# Design review: a nanobody against acyl carrier protein

The target is an acyl carrier protein from Pseudomonadota, one of the small proteins that carry growing acyl chains during fatty acid synthesis. The binder is a nanobody. Every structure and outcome below is computed by a structure prediction model; no assay has measured any of it.

Target sequence: MMSIIEELQPIFRSVFEDTGLIVTREMSANDVENWDSLNHITLIVEIELHTGLTLTTEDLMNLANVGDFIDMLESKGFIPNGAG

Starting design: EVQLVESGGGLVEAGGSLRLSCVASGLTPDIILLAWFRQVPGQEREFVSHIATYLGLTYYADSVKGRFTISRDNAKNAMYLQMNELKPDDTAVYYCAAFEYGSRNPLSAASYAFWGQGTQVTVSS

Predicted structure:
């Protein structure tokens, strides 16, 4: 069974150019060297492409960490890839 | 209506510092970046820096990284650009701009829908 974090981890690693990055629910931009405003937008776009969801600014407001982001994706109906 | 008003420009000696301000009003939730661009007459507007309105994340052009610091005061609806170690090549009109979610390229001036009127920075040798 693959978690949402396990499914999204390659995207985080690719966007932040850190192949060893371990994504956790508590992780925030303060924990990642390359998490700047440009890569933040890139991450959102890549996640929209991966999930097929159309995210709005309301969906993205007030997200403090990865856990909040995961919870928002689940609330919009994202289900991890059925392979896992 | 989104309105952006820059201030703080002036004449400064090379090696000196200036702090620019941009007062923003009428920002909608869809405005996700505020940015500084600069322009020398006869050239296109050059990206300087932007800051995310919700998270405060920043990004800088290589030419200013380490010398300039972008910041924001949400309570005052203001964005700032602290410019240290100024060089004659930094001489330009500096513009504040706002970027909407869904626009294409935050490094491209063409992707910004809202602009201030600019403030002149002149760095003498």
């Amino acid at each position: 069974m693959m978690s949402i974090i396990e499914e999204l981890q390659p995207i985080f690693r690719s966007v932040f150019e850190d192949t060893g990055l371990i994504v956790t629910r508590e992780m925030s931009a303060n924990d990642v060297e390359n998490w700047d405003s440009l890569n933040h937008i890139t991450l959102i776009v890549e996640i929209e492409l991966h999930t097929g969801l159309t995210l709005t600014t309301e969906d993205l407001m007030n997200l403090a960490n990865v856990g909040d982001f995961i919870d928002m994706l689940e609330s919009k109906g994202f289900i991890p890839n059925g392979a896992g | 209506e989104v309105q952006l008003v820059e201030s703080g420009g002036g004449l400064v000696e090379a090696g000196g510092s200036l702090r620019l301000s941009c007062v923003a009003s009428g920002l909608t939730p869809d405005i996700i970046l505020l940015a500084w661009f600069r322009q020398v007459p006869g050239q296109e507007r050059e990206f300087v820096s932007h800051i995310a309105t919700y998270l405060g994340l920043t990004y800088y052009a290589d030419s200013v990284k380490g010398r300039f610091t972008i910041s924001r005061d949400n309570a005052k609806n203001a964005m700032y650009l602290q410019m240290n170690e100024l060089k004659p090549d930094d001489t330009a009109v500096y513009y504040c701009a706002a970027f909407e979610y869904g626009s294409r390229n935050p490094l491209s001036a063409a992707s910004y829908a809202f602009w201030g009127q600019g403030t002149q920075v002149t760095v003498s040798s």

Residues are numbered sequentially along each chain shown, not by an antibody scheme.

The starting nanobody sits across two neighboring parts of the target: the stretch from W35 into the helix that begins near S37, and the segment from L55 to M61. CDR2 covers the first. Its L57 nestles among the target's A29, D36, S37 and H40, its Y59 lies against D36 and L38, and its H50 hydrogen-bonds to S37. The backbones of T58 and Y59 also bond to S37. CDR3 reaches the second part through Y101, which packs among I44, L55, T56, T57 and L60 and hydrogen-bonds to E48 and to the backbone of L55. P106 and L107 rest on L38, and P106 also touches I41. CDR1 adds I32 and L33 against I41, and D30 bonded to T57.

Each mutant below is compared with the template, meaning the best design so far.

## L55Y

The L55Y mutant is predicted to bind about as well as the template, which stays unchanged. In CDR2, L55 packs on the target's H40. Y55 keeps that contact, and its side chain adds hydrogen bonds to the backbone of L60 and L63. The new bonds bring no predicted gain, perhaps because they sit at the rim, where water competes for polar groups.

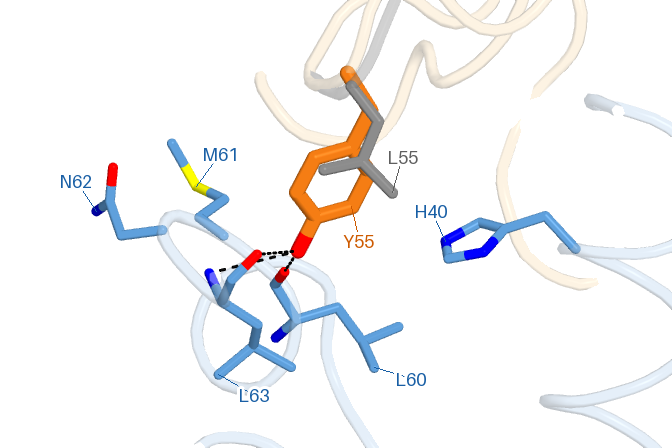
L55Y in close-up, with the old side chain in gray, the new one in orange and the target's H40, L60, M61, N62 and L63 in blue. These views use one predicted model apiece and draw its polar contacts as dashes; the description keeps to bonds found in a majority of the models.

## S103N

S103N, in CDR3, leaves predicted binding essentially level, and the template stands. Neither the serine nor the asparagine holds a steady contact with the target. Trading one small polar side chain for another out here probably changes little.

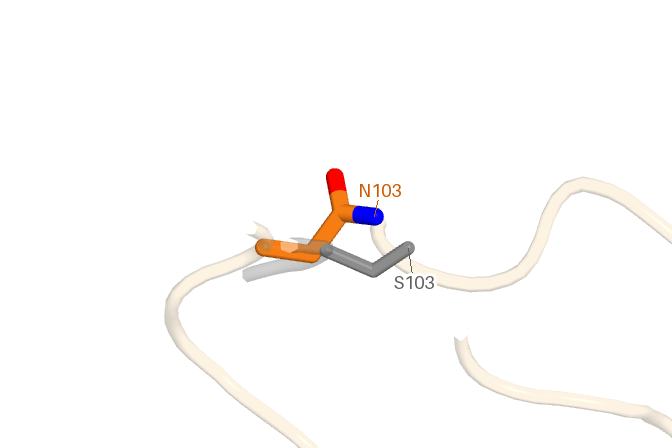
S103N in close-up, where no target residue is close enough to be drawn.

## H50L/L57Q

This double swap in CDR2, H50L with L57Q, is predicted to weaken binding greatly, so the template is kept. In the template, H50 bonds to S37 and packs on S37 and L38, while L57 fills the space among A29, D36, S37 and H40. The model cannot place the mutant reliably, so its new contacts are unreadable. One swap removes a polar partner for S37 and the other puts a polar group in a greasy contact; either could be the cause.

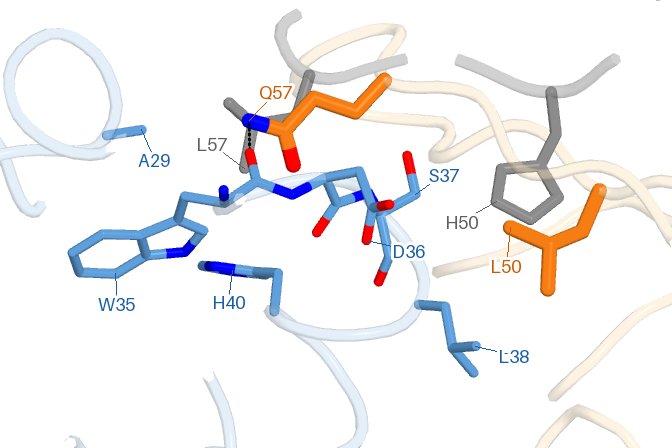
H50L and L57Q in close-up, with the target's A29, W35, D36, S37, L38 and H40.

## L55T/T58Y

L55T/T58Y, again in CDR2, comes out ahead in the prediction, and both swaps are carried into the template. The smaller T55 leaves only a marginal contact with H40, and H50 loses its packing on S37 and L38. Position 58 keeps its backbone bonds to S37, with no listed contact from the new tyrosine ring. The contacts therefore do not account for the gain, and the pair does not show which swap supplies it.

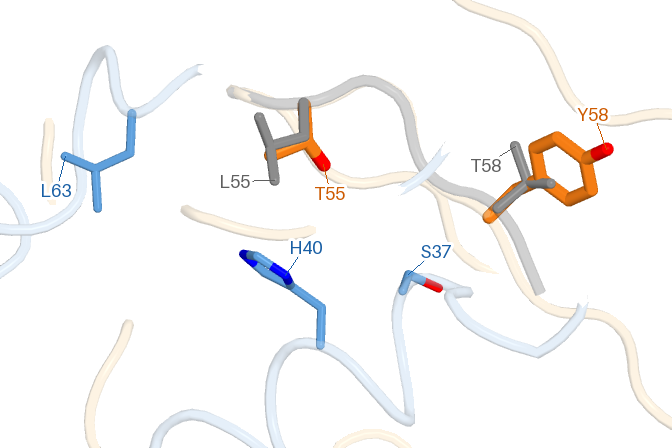
L55T and T58Y in close-up, with the target's S37, H40 and L63.

## Y58T/N105G

Y58T/N105G returns position 58 to threonine and places a glycine in CDR3. It is predicted to weaken binding, and the template keeps Y58 and N105. The backbone bonds from position 58 to S37 survive, T55 packs more fully on H40, and position 105 has no steady target contact before or after. Loss of the tyrosine's bulk is a plausible cause, but glycine could also loosen the CDR3 loop.

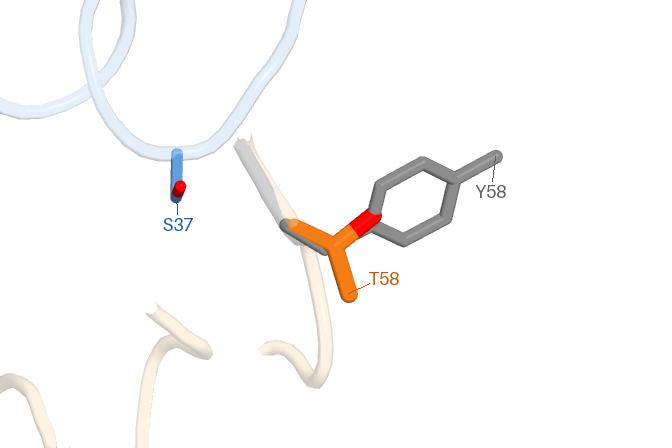
Y58T in close-up, with the target's S37.

## L57F/P106I

L57F/P106I falls far behind in the prediction, and neither swap is kept. The template's L57 packs on A29, W35, D36, S37 and H40, while P106 in CDR3 rests on L38 and I41. No dependable placement emerges for the mutant. Both new side chains are hydrophobic, so greasiness alone is evidently not enough; a poor fit at one or both positions is the likelier reason.

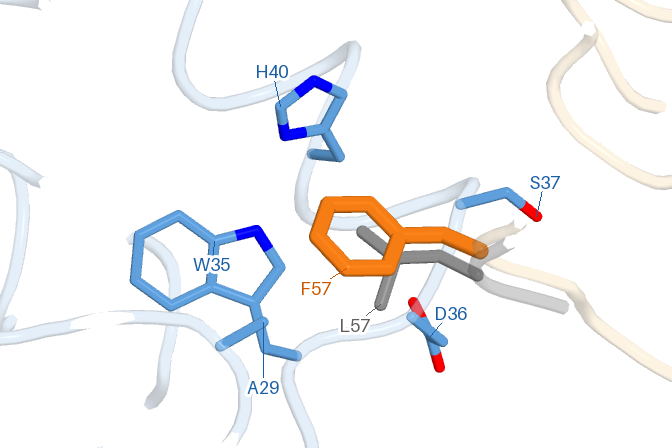
L57F in close-up, with the target's A29, W35, D36, S37 and H40.

## L57K/Y59V

L57K/Y59V, two neighbors in CDR2, is predicted to weaken binding severely, and the template is unchanged. L57 offers a compact greasy surface to its target pocket, and Y59 packs on D36 and L38 while its backbone bonds to S37. The mutant's pose is too uncertain to read. Lysine brings a charge to a largely nonpolar contact and valine gives up an aromatic ring, and the two effects cannot be separated.

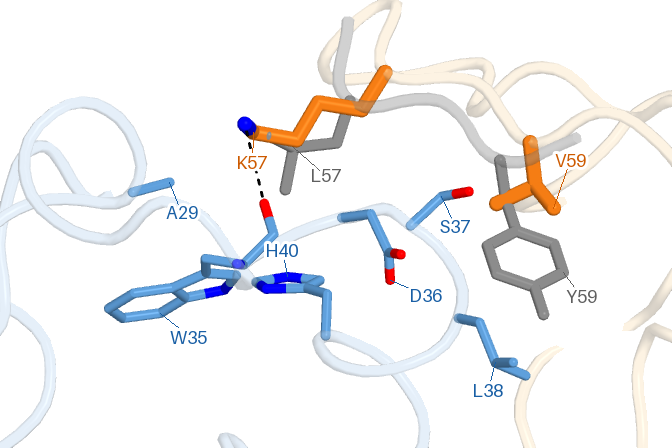
L57K and Y59V in close-up, with the target's A29, W35, D36, S37, L38 and H40.

## L33F/Y101F

L33F in CDR1 with Y101F in CDR3 comes out behind in the prediction, so the template stays. F33 keeps the contact with I41 and adds one with S37. F101 holds the hydrophobic contacts of Y101 and gains I41, but without a hydroxyl it loses the hydrogen bonds to E48 and to the backbone of L55. Elsewhere T55 gains packing on H40, while Y59 loses D36 and P106 loses I41. The missing hydroxyl is a reasonable suspect, though L33F may contribute.

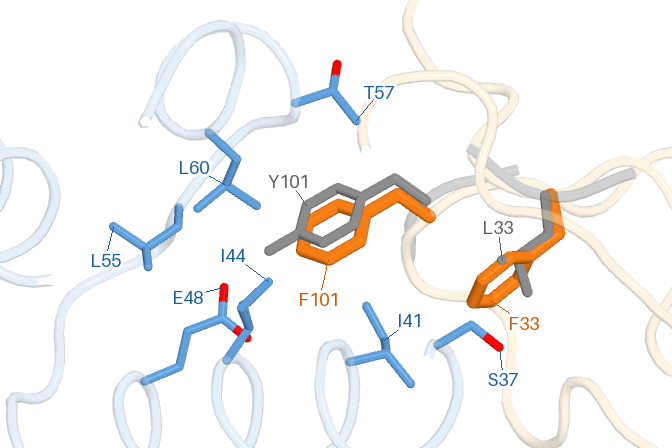
L33F and Y101F in close-up, with the target's S37, I41, I44, E48, L55, T57 and L60.

## L33I/Y58K

L33I/Y58K is predicted to bind far more weakly than the template, which remains in place. Yet the listed contacts look healthy: I33 still packs on I41, the backbone at 58 still bonds to S37, and T55 gains packing on H40. The contacts do not explain the drop. Replacing an aromatic ring with a charged, flexible chain at 58 may matter, but L33I is not ruled out.

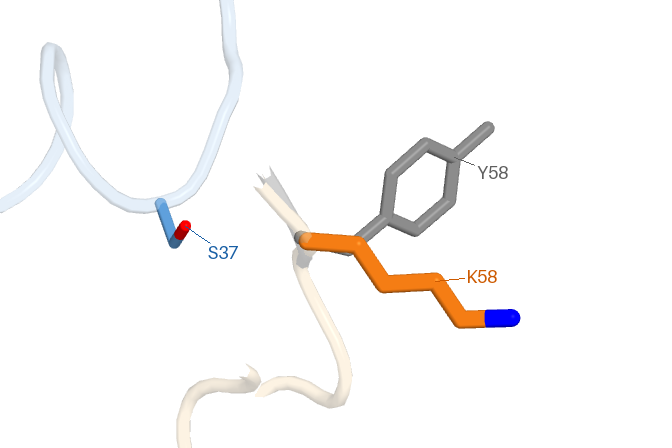
Y58K in close-up, with the target's S37.

## P106Y

P106Y, a single swap in CDR3, is predicted to weaken binding greatly, and the template keeps its proline. P106 lies against L38 and I41. With tyrosine there, the model no longer settles on a trustworthy pose. Tyrosine is much larger than proline, so crowding against this surface is the simplest inference.

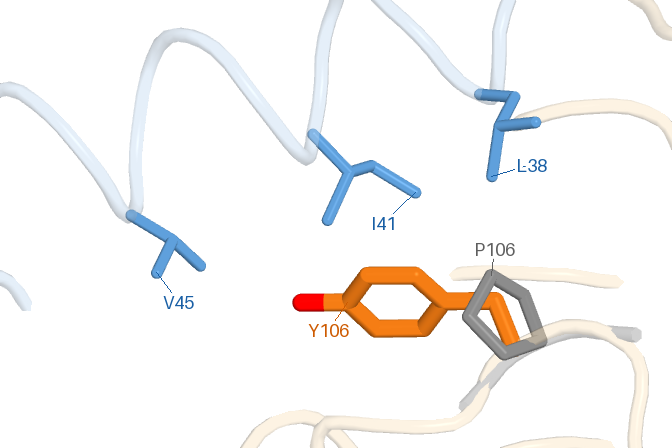
P106Y in close-up, with the target's L38, I41 and V45.

## Y101F/S108N

Y101F returns, now paired with S108N in CDR3, and this mutant too is predicted to bind less well than the template, which is retained. F101 still packs on I44, L55, T56, T57 and L60, but its bonds to E48 and the L55 backbone are gone. Position 108 makes no steady target contact either way. The lost hydroxyl again fits the result, although S108N is not separately tested.

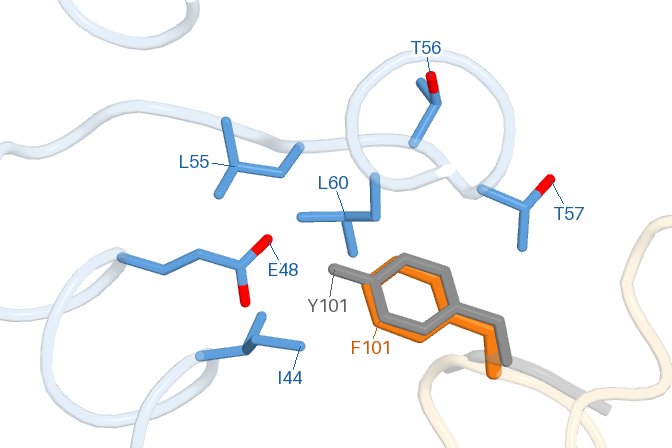
Y101F in close-up, with the target's I44, E48, L55, T56, T57 and L60.

## Y59S

Y59S alone is predicted to weaken binding, so Y59 stays in the template. The serine gives up the packing on D36 and L38, but its side chain forms hydrogen bonds to D36, S37 and the backbone of L38. The backbone bond to S37 remains, and H50 regains packing on L38. Extra polar contacts apparently do not repay the loss of a large aromatic side chain here.

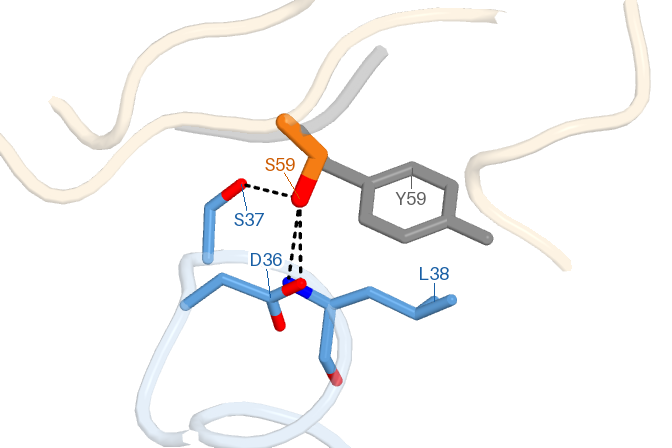
Y59S in close-up, with the target's D36, S37 and L38.

## Y58H/Y59N

Y58H/Y59N drops far below the template in the prediction, and neither swap is adopted. Both positions keep their backbone bonds to S37, but N59 loses the packing on D36 and L38. Less aromatic bulk at 59 fits the weaker result, while the share owed to Y58H remains open.

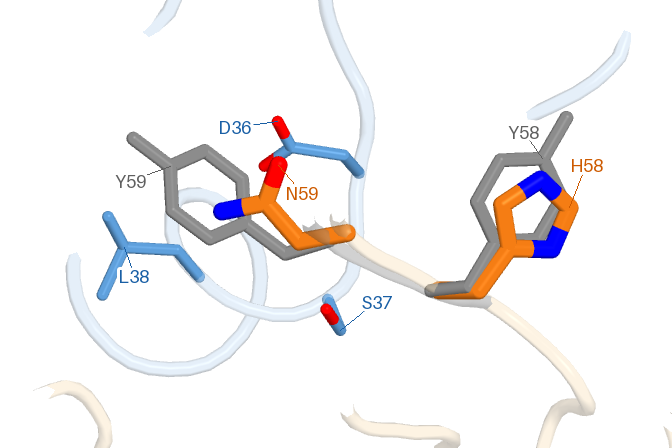
Y58H and Y59N in close-up, with the target's D36, S37 and L38.

## P106W

With P106W as its only swap, this mutant is predicted to bind much more weakly, and P106 is kept. The proline's contacts with L38 and I41 give way to a pose the model cannot support. As with tyrosine, the likely problem is size: tryptophan is bulkier still.

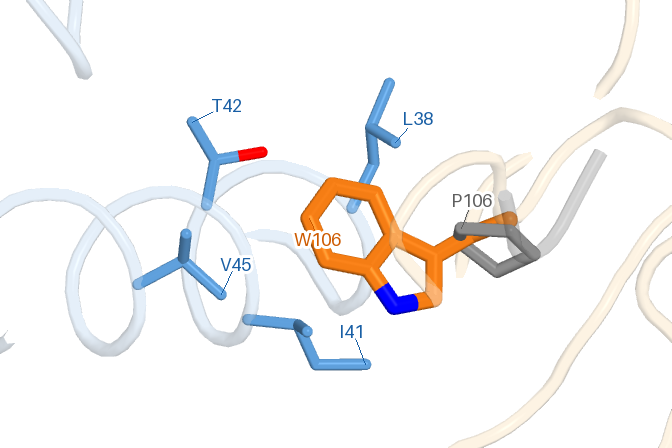
P106W in close-up, with the target's L38, I41, T42 and V45.

## T55Y

T55Y makes no real difference to predicted binding, and the template keeps T55. Y55 packs on H40, where T55 has only a marginal contact, and its side chain bonds to the backbone of L60. H50 regains L38, but L57 loses A29. These gains and losses may roughly cancel.

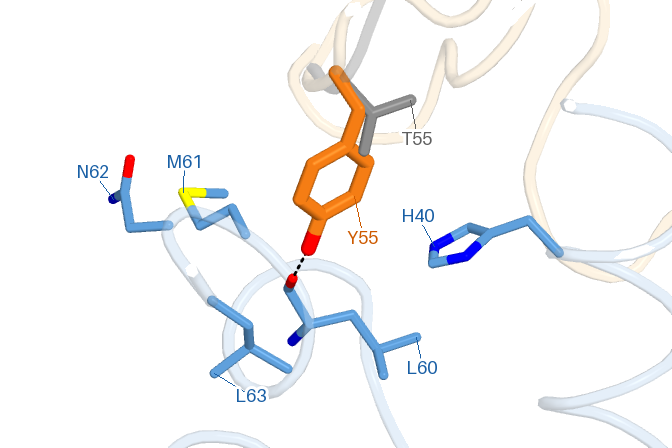
T55Y in close-up, with the target's H40, L60, M61, N62 and L63.

## T55S/Y58G

T55S/Y58G is predicted to weaken binding greatly, so T55 and Y58 both remain. The pose is too uncertain for the new contacts to be trusted, including the backbone bonds that position 58 makes to S37. Glycine removes the whole tyrosine side chain and adds flexibility, which makes it the likelier culprit, though the pair does not prove it.

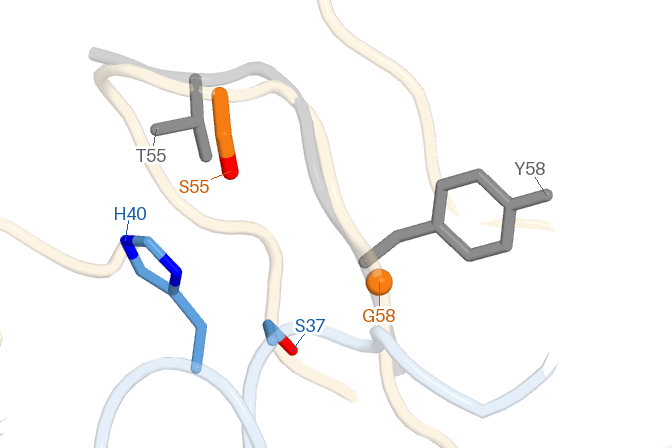
T55S and Y58G in close-up, with the target's S37 and H40.

## Y54M/F99W

Y54M in CDR2 with F99W in CDR3 is predicted to strengthen binding, and both swaps join the template. M54 packs on T57 where Y54 packs on M61. W99 packs properly on I41, which F99 only grazes, while P106 loses its own contact there. Tryptophan's larger hydrophobic surface suits I41, but the gain belongs to the pair as tested.

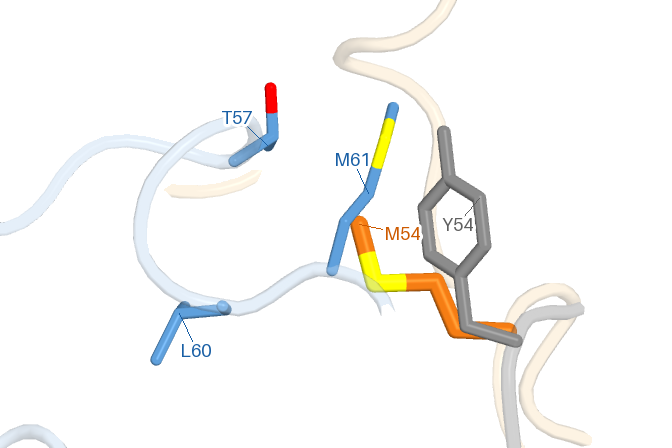
Y54M in close-up, with the target's T57, L60 and M61.

## L57F/Y101L

L57F, this time beside Y101L, is again part of a mutant predicted to be far weaker, and the template holds. L57 packs on A29, D36, S37 and H40; Y101 combines broad packing with bonds to E48 and the L55 backbone. The model gives no reliable pose. Leucine cannot make the tyrosine's hydrogen bonds, and phenylalanine may be too large at 57, so either swap could be responsible.

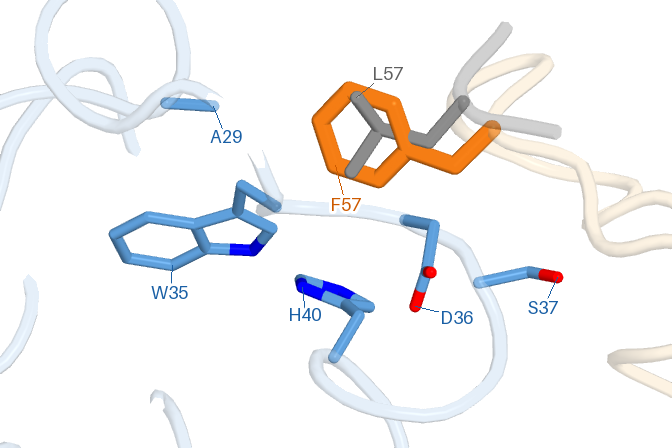
L57F in close-up, with the target's A29, W35, D36, S37 and H40.

## A52D

A52D, a single swap in CDR2, comes out far ahead in the prediction and enters the template. A52 only brushes S37; D52 lies at the edge of both S37 and H40. A negative charge near a histidine could be favorable, but such light contacts do not fully explain so large a predicted gain.

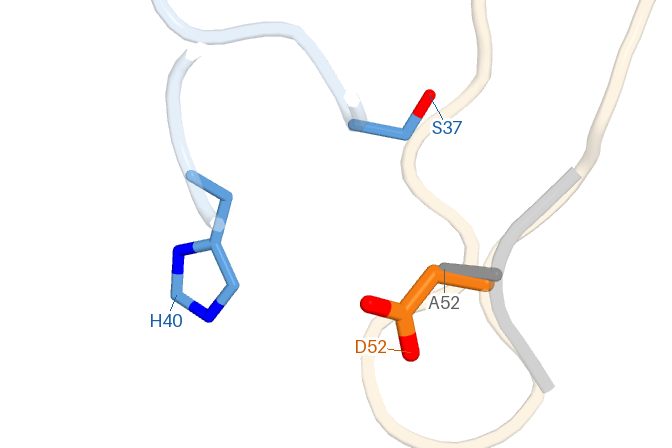
A52D in close-up, with the target's S37 and H40.

## The final design

The last template is the overall best, predicted to bind far more strongly than the starting design. It carries A52D, Y54M, L55T, T58Y and F99W, and its interface is modelled with confidence.

Final design: EVQLVESGGGLVEAGGSLRLSCVASGLTPDIILLAWFRQVPGQEREFVSHIDTMTGLYYYADSVKGRFTISRDNAKNAMYLQMNELKPDDTAVYYCAAWEYGSRNPLSAASYAFWGQGTQVTVSS

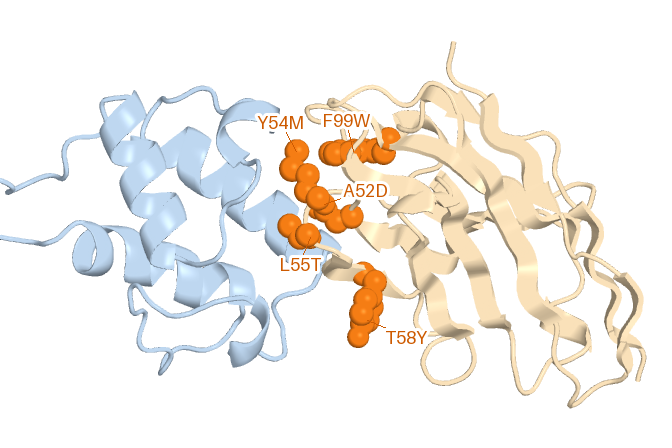
The whole final complex, with the target in pale blue, the binder in pale orange and the side chains that differ from the start as orange spheres.

## What this target wants from a binder

The predictions favor a compact hydrophobic side chain at 57, facing A29, D36, S37 and H40. Leucine fills that role; every mutant with glutamine, lysine or phenylalanine there fares far worse, although always with a second swap. Position 106 calls for proline against L38. Tyrosine and tryptophan each fail badly there on their own, and isoleucine fails in a pair, so avoid bulk at this point.

At 101, keep tyrosine: it offers a ring for the patch from I44 to L60 and a hydroxyl for E48 and the L55 backbone. Both phenylalanine mutants lose the hydroxyl and are predicted to be weaker, each with a companion swap. At 59, keep an aromatic side chain against D36 and L38, since serine alone costs predicted binding despite its new hydrogen bonds.

Tyrosine at 58 looks favorable, as every mutant that removes it is predicted to be weaker, but each also changes another residue. The backbone bonds to S37 often survive those losses, so they are not sufficient by themselves. Position 55 is more forgiving: leucine and tyrosine are predicted to be equivalent in the starting design, as are threonine and tyrosine later.

Aspartate at 52, near S37 and H40, has the clearest support of any gain because it is tested alone. Methionine at 54 and tryptophan at 99, facing T57 and I41, are worth keeping together until they are tested apart. For the next round, the predictions favor protecting 57, 59, 101 and 106, and making single swaps wherever a pair has left the cause unsettled.